User: Which surface does this nanobody cover on its target, an archaeal dinitrogenase iron-molybdenum cofactor biosynthesis domain-containing protein?

Target: MVHVERIEFGEIVIEGRRYAHDVTIHPDGRVTPRSGGHHIRREEVEVVLREGAEVVVVGCGIYGVAKMREEDVEALRSKGAEIHLLKSPDAVEVLKKLSGKRRVGAIIHVTC

Starting nanobody: EVQLVESGGGLVQAGGSLRLSCVASGITFGNYAMAWYRQPPGNERDWVATINNWGTFYADSVKGRFTVSRDNAKNTLYLQMNSLEPEDTATYYCWDTRYDIWGQGTLVTVSS

In silico complex, binder last:
């Protein structure tokens, strides 16, 4: 499955490839770009849930500036979603722990 | 206090069918993600199927043959396995992501 190697300000390395932009990591291992900056939308999380994610990890940026609205998080959790919102370096460490054990989706902001 | 107990495994001829059950105690399933995994003899656990509030999802190797479902009134998760192949031989495990717990497993042996 997908292996996240590291994150630095402005880039994330996944399976030996460098991505100098925000990414969505899908439960099947695909890595796609995301746009949206510091606003992480409920619909972005729902994409990976509709692909069978058991858990969703949201990387809120190196300094945690990116956010989801509390109402969106609550709405998804009330429908049974397991969502972890963390600064992106912490999110990467959680992804490393979950890799190979669960079907994980992730939304990672790589800058602030 | 939380326990998952799988049942319904056994020896079956190739082409046959089995239905596995997973009964929970100490929790209520509800809309939370639940999954089936399997461990072939001498190999690592592989994902089989997931059910969440957004749908049901399957590994490519079992699509069209296996169906995951749940009955919340009976607090039971099911895996209907049709058109069984010898490669489906494994110990099958139920998984609940909220509590990070595994059941004891139920052995399925498919003979040719």
């Amino acid at each position: 499955m997908v292996h996240v190697e590291r994150i630095e300000f402005g880039e994330i390395v996944i399976e030996g490839r460098r991505y100098a932009h925000d990414v969505t990591i899908h439960p099947d291992g695909r890595v796609t770009p995301r746009s949206g900056g510091h606003h992480i939308r409920r619909e972005e999380v729902e994409v990976v849930l509709r692909e069978g994610a058991e858990v969703v990890v949201v990387g809120c940026g190196i300094y945690g500036v990116a956010k989801m609205r509390e109402e969106d998080v609550e709405a998804l959790r009330s429908k049974g979603a397991e969502i972890h919102l963390l600064k992106s370096p912490d999110a990467v460490e959680v992804l490393k722990k979950l890799s190979g054990k669960r079907r994980v989706g992730a939304i990672i902001h790589v800058t602030c | 206090e939380v326990q998952l107990v799988e049942s319904g495994g056994g020896l079956v001829q190739a082409g046959g069918s089995l239905r596995l059950s997973c009964v929970a105690s100490g929790i209520t399933f509800g809309n939370y993600a639940m999954a089936w995994y399997r461990q072939p003899p001498g190999n690592e656990r592989d994902w089989v199927a997931t059910i969440n509030n957004w749908g049901t999802f399957y590994a490519d190797s079992v699509k069209g043959r296996f169906t995951v479902s749940r009955d919340n009134a009976k607090n039971t998760l099911y895996l209907q396995m049709n058109s069984l192949e010898p490669e489906d031989t494994a110990t099958y495990y139920c998984w609940d992501t909220r509590y990070d717990i595994w059941g004891q497993g139920t052995l399925v042996t498919v003979s040719s």

Model: It covers a charged patch of helices and loops, including the target's Leu49 to Glu54, Lys79 to Ala81, Arg102 and Arg103. Numbering is sequential along each chain, not by an antibody scheme. All structures and binding outcomes here come from a prediction model, not from measurement. Each mutant is compared with the parent sequence, meaning the best design so far.

User: The binder's Asn52, in CDR2, hydrogen-bonds to the target backbone at Leu49 and Ala53. What does N52Q do?

Model: The mutant underperforms in silico by a wide margin, and the model cannot place it reliably. Glutamine keeps the amide, but its extra carbon probably overshoots those backbone partners.

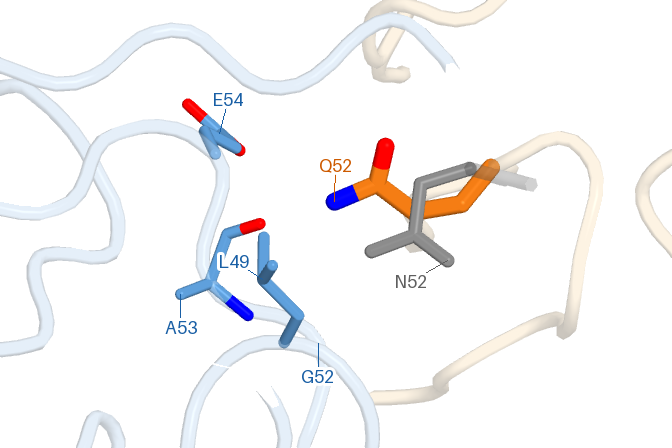
N52Q laid onto the parent's pose near target Leu49 and Ala53, with the old side chain gray, the new one orange and target residues blue. These views use one predicted model apiece and draw its polar contacts as dashes; only those that persist from model to model count as bonds in the text.

User: What about N52I, at that same backbone-bonding position?

Model: It is predicted to bind far more weakly, with no dependable pose. Isoleucine's side chain cannot hydrogen-bond, so the two substitutions suggest that both polarity and length matter here.

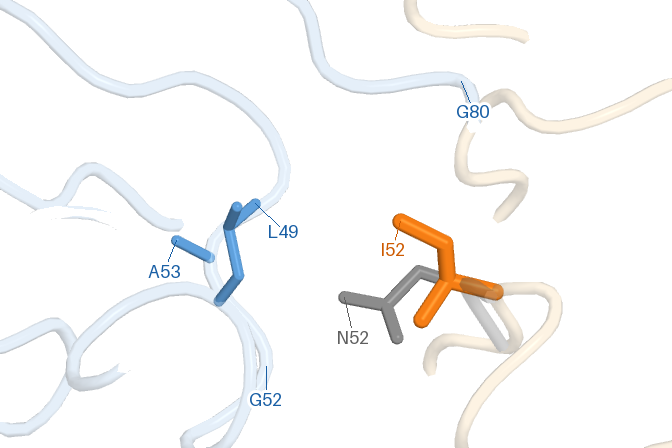
N52I laid onto the parent's pose near target Leu49, Gly52 and Ala53.

User: Next door, the binder's Asn53 only grazes the target's Lys79. How does N53D fare?

Model: It underperforms in silico, and its placement is uncertain. An acid beside a lysine might look attractive, and the contacts do not explain the loss.

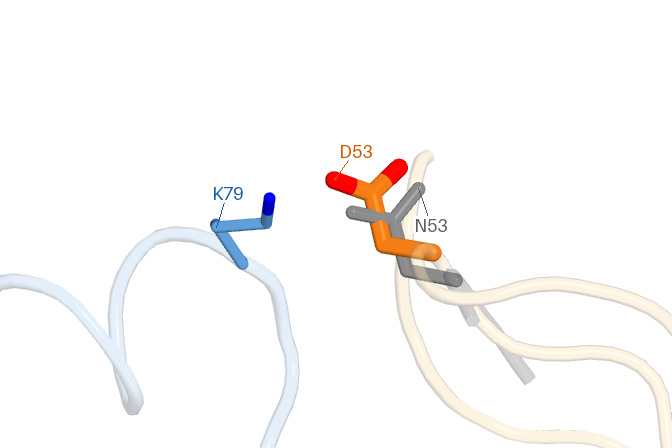
N53D beside target Lys79.

User: In CDR3, Thr97 rests against the target's Glu54, and its backbone hydrogen-bonds to the target's Arg102. What happens with T97L?

Model: This mutant is predicted to bind more weakly. No trustworthy pose emerges, but a larger, greasy side chain may sit poorly among these charged groups.

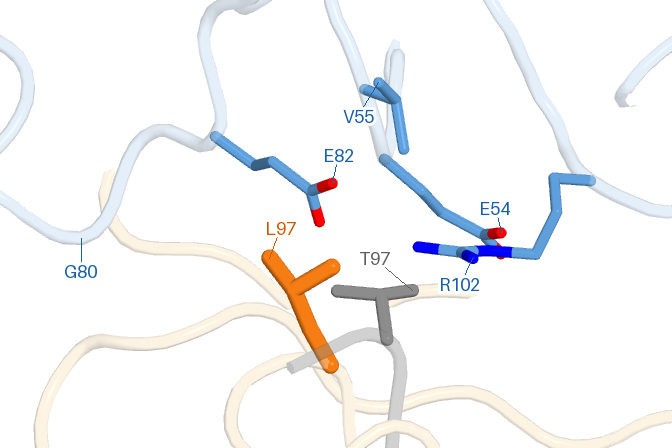
T97L among target Glu54, Glu82 and Arg102.

User: Phe57, in CDR2, lies against the target's Arg50, Glu51 and Gly52. And F57Y?

Model: It underperforms in silico. Tyrosine keeps those contacts and adds a hydrogen bond to the target's Arg50 backbone. However, the binder's Thr50 loses its bond to target Glu54, and the binder's Asn52 loses its bond to target Ala53. Accommodating the hydroxyl may shift CDR2, costing more than it gains.

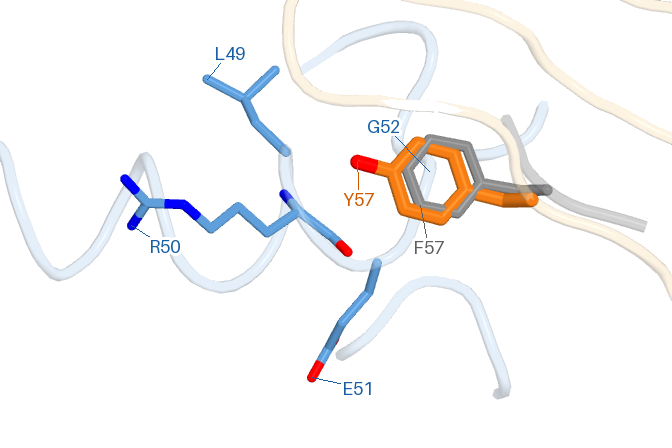
F57Y against target Arg50, Glu51 and Gly52.

User: Back to the binder's Thr97, beside the target's Glu54 and Arg102. What does T97N give?

Model: The mutant performs about level with the parent sequence in silico, and is not kept. Asparagine hydrogen-bonds to the target's Glu82 and Glu54 backbone, and the binder's Trp95 gains contact with Glu54. The backbone bond to target Arg102 disappears, so the changes may cancel.

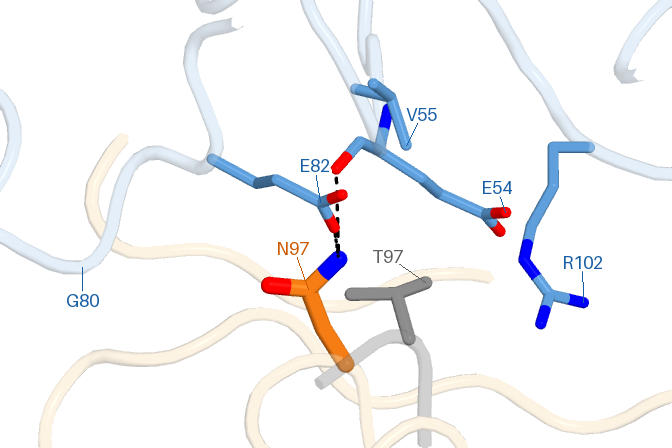
T97N among target Glu54, Glu82 and Arg102.

User: Asn31, in CDR1, brushes the target's Lys79 and Gly80. Does N31Q change anything?

Model: Predicted binding is essentially unchanged, so the parent sequence stays. The longer glutamine settles against the target's Lys79, but this peripheral contact seems to add little.

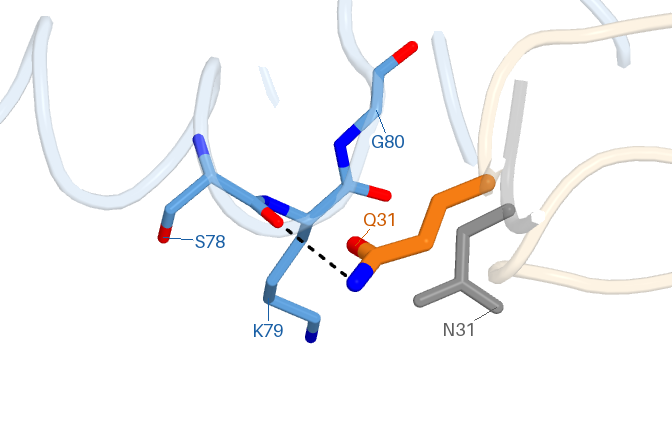
N31Q near target Ser78, Lys79 and Gly80.

User: The binder's Tyr32 sits on the target's Gly80. What about Y32K?

Model: It outperforms in silico and becomes the parent sequence. Lysine still sits on Gly80, which the binder's Asn31 now contacts too. Elsewhere, the binder's Asp100 gains a salt bridge with target Lys101, while the binder's Thr50 loses its bond to target Glu54. The benefit may come from a small resettling of the interface, since the lysine forms no salt bridge itself.

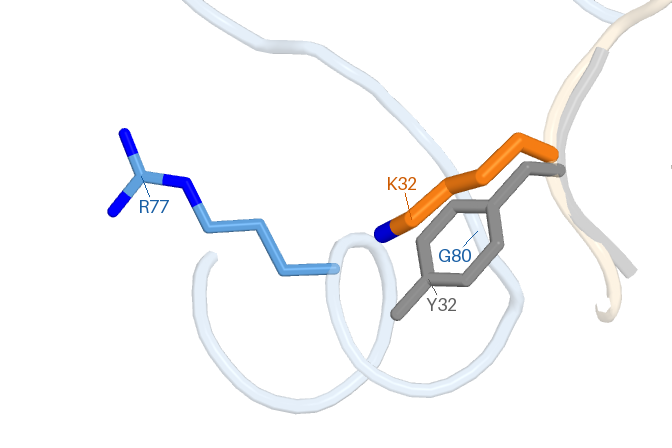
Y32K near target Arg77 and Gly80.

User: How do A35S, T50R and W54Y fare together? The binder's Ala35 grazes target Glu54, and its Thr50 grazes target Gly52, Glu54 and Arg103. Its Trp54 lies across target Leu49, Arg50, Lys79 and Ala81.

Model: The mutant is predicted to bind much more weakly, and the model finds no convincing arrangement. A smaller ring could cover less of the helices, or arginine could crowd the interface, but no single edit can be blamed.

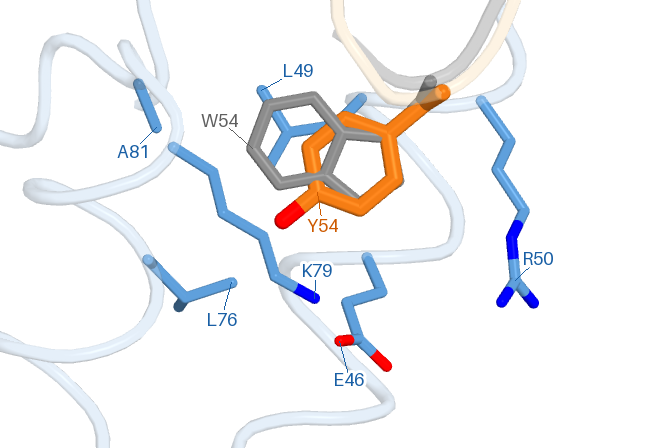
W54Y amid target Leu49, Arg50, Lys79 and Ala81.

User: What if F57D replaces the binder's ring that lies on target Arg50, Glu51 and Gly52?

Model: It underperforms heavily in silico, with no reliable pose. Aspartate probably gives up nonpolar contact while bringing a negative charge near the target's Glu51.

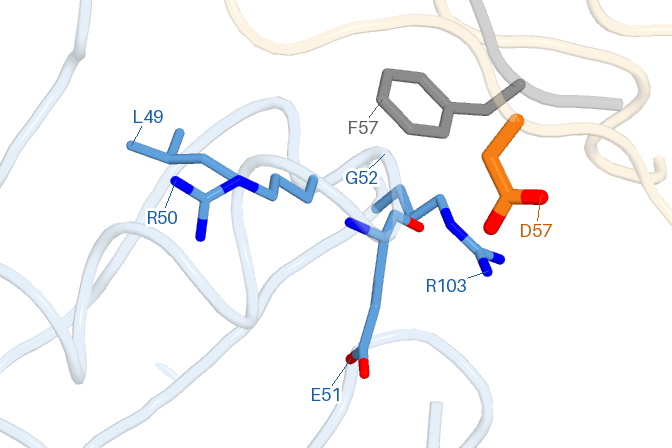
F57D near target Arg50, Glu51 and Gly52.

User: Trp95, in CDR3, leans on the target's Arg102. What does W95R do?

Model: This mutant is predicted to bind more tightly, and the edit is carried forward. The new arginine lies near the like charge of Arg102, which cannot explain a gain. The benefit may arise in CDR2, where Thr50 now contacts target Gly52 and bonds to its backbone, and Trp54 hydrogen-bonds to target Glu46. Meanwhile, the binder's Ala33 loses contact with target Glu54, and its Asn52 loses the bond to target Ala53.

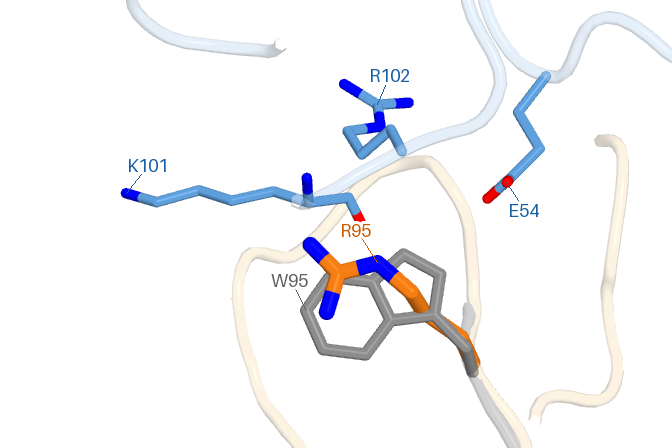
W95R near target Glu54, Lys101 and Arg102.

User: Ala33, in CDR1, now only skims the target's Glu54 and Gly80. How about A33Y?

Model: It underperforms in silico. The ring reaches the target's Leu49, Glu54, Gly80 and Ala81, but the binder's Asn31 loses its hold on target Ser78 and Gly80, and its Ala35 leaves target Glu54. In this background, the added bulk seems to displace its neighbours.

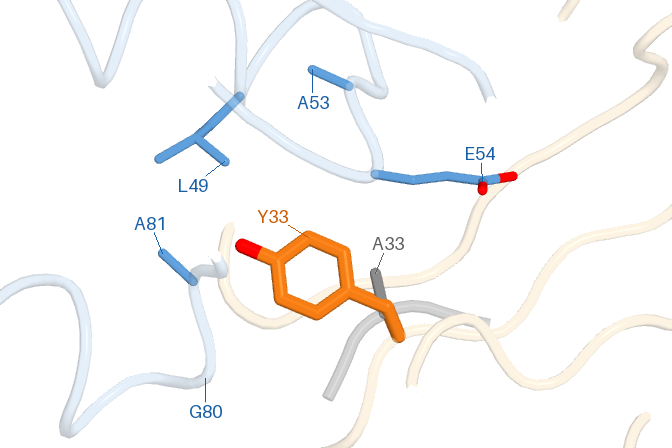
A33Y among target Leu49, Glu54, Gly80 and Ala81.

User: The binder's Thr97 now touches target Glu54, bonds to its backbone, and bonds to target Arg102 through both side chain and backbone. What happens with T97G?

Model: The mutant outperforms in silico and takes over as the parent sequence. Glycine keeps only the backbone bond to Arg102, while the binder's Asn52 regains its bond to target Ala53. Given the leucine and asparagine results, the side chain appears dispensable, and removing it may let the loops settle.

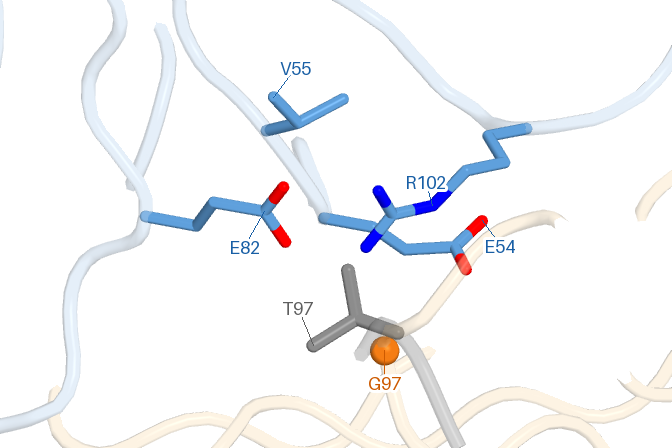
T97G near target Glu54, Glu82 and Arg102.

User: What about T50A, N53Q and R98D together? The binder's Thr50 and Asn53 touch target Gly52 and Lys79 respectively, each bonding to the backbone, while its Arg98 grazes target Arg102.

Model: Predicted binding is far weaker. Ala50 and Gln53 both lack the backbone bonds, and Asp98 lands near the target's like-charged Glu82. The binder's Asn31 gains a bond to the target's Lys79 backbone, but its Lys32 leaves target Gly80 and its Trp54 loses the bond to target Glu46. Lost bonds and repulsion plausibly add up, though the edits cannot be separated.

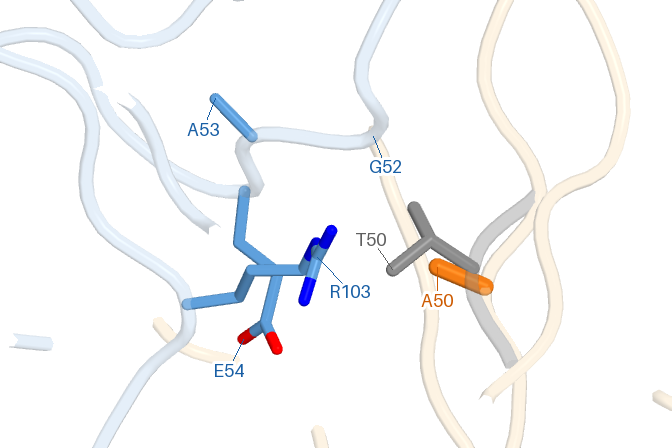
T50A near target Gly52, Glu54 and Arg103.

User: And A33Y with N53S and F57P? The binder's Ala33 now contacts target Glu54, its Asn53 touches and bonds to target Lys79, and its Phe57 covers target Arg50, Glu51 and Gly52.

Model: This mutant outperforms in silico, so all three edits enter the parent sequence. Tyr33 now bonds to the target's Gly52 backbone and lies against target Ala53 and Glu54. Ser53 preserves the Lys79 contacts, and Pro57 keeps Arg50 and Glu51. The binder's Arg95 gains a salt bridge with target Glu54, which the binder's Ala35 and Tyr37 no longer touch.

Tyrosine at 33 hurt on its own earlier, so the smaller CDR2 residues, or Gly97, may let it sit differently. No one edit can take the credit.

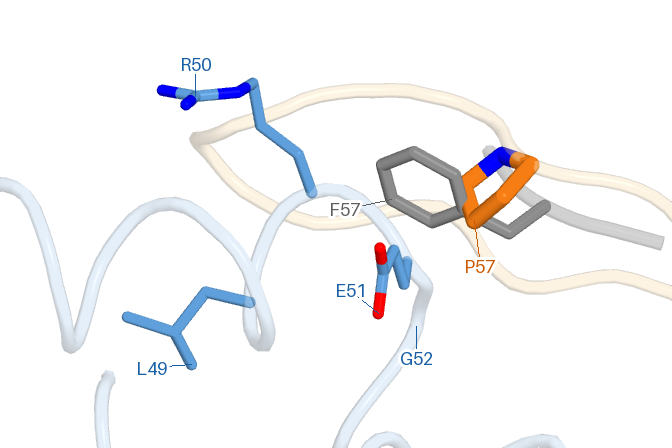
F57P against target Arg50, Glu51 and Gly52.

User: The binder's Arg95 pairs with target Glu54 but remains near target Arg102. What does R95N do?

Model: It is predicted to bind more weakly and is dropped. Asparagine hardly reaches Glu54, although the binder's Tyr99 gains contact with target Lys101. The salt bridge is apparently worth more than relief from the nearby like charge.

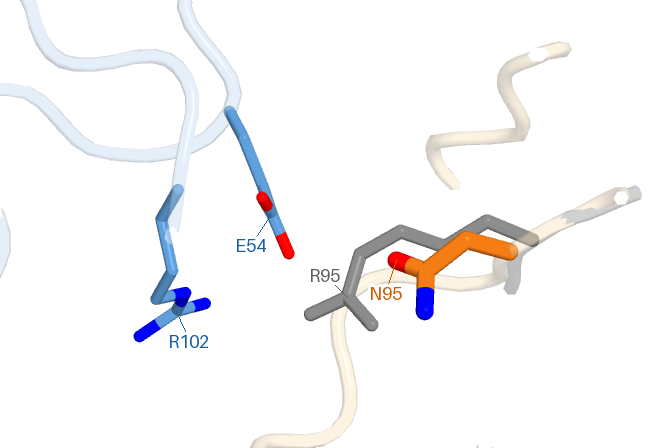
R95N near target Glu54 and Arg102.

User: Which design comes out best overall, and what does this target want?

Model: The best carries Y32K, A33Y, N53S, F57P, W95R and T97G. It is predicted to bind far more tightly than the starting nanobody, with a confidently modelled interface.

Final nanobody: EVQLVESGGGLVQAGGSLRLSCVASGITFGNKYMAWYRQPPGNERDWVATINSWGTPYADSVKGRFTVSRDNAKNTLYLQMNSLEPEDTATYYCRDGRYDIWGQGTLVTVSS

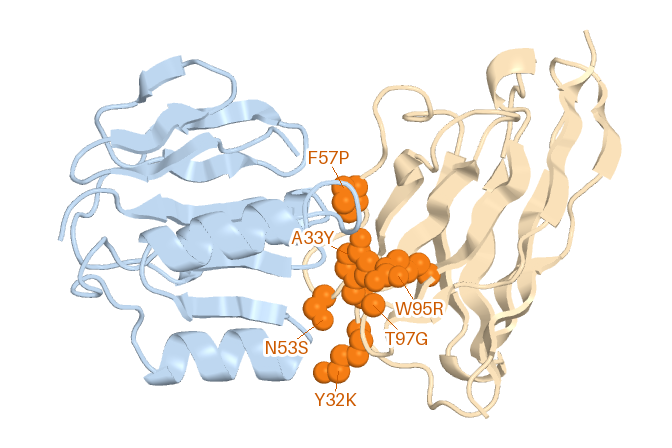
The final complex, with the target pale blue, the binder pale orange and side chains that differ from the start as orange spheres.

The predictions favor a binder that hydrogen-bonds to the target's exposed backbone. In CDR2, that means asparagine at 52 for target Leu49 and a short polar residue such as serine at 53 for target Lys79. The binder's Trp54 supplies broad contact across the helices, Thr50 meets target Gly52, and framework Trp47 rests on target Arg103, though none of those three is tested alone.

They also favor lysine at binder position 32, arginine at 95 within reach of target Glu54, and glycine at 97. Tyrosine at 33 is supported only in the combination with Gly97, Ser53 and Pro57.

On the binder, the predictions argue against a longer or nonpolar residue at 52, aspartate at 53 or 57, tyrosine at 57 and leucine at 97. A new contact here can displace existing ones, so each edit is best judged across the whole interface.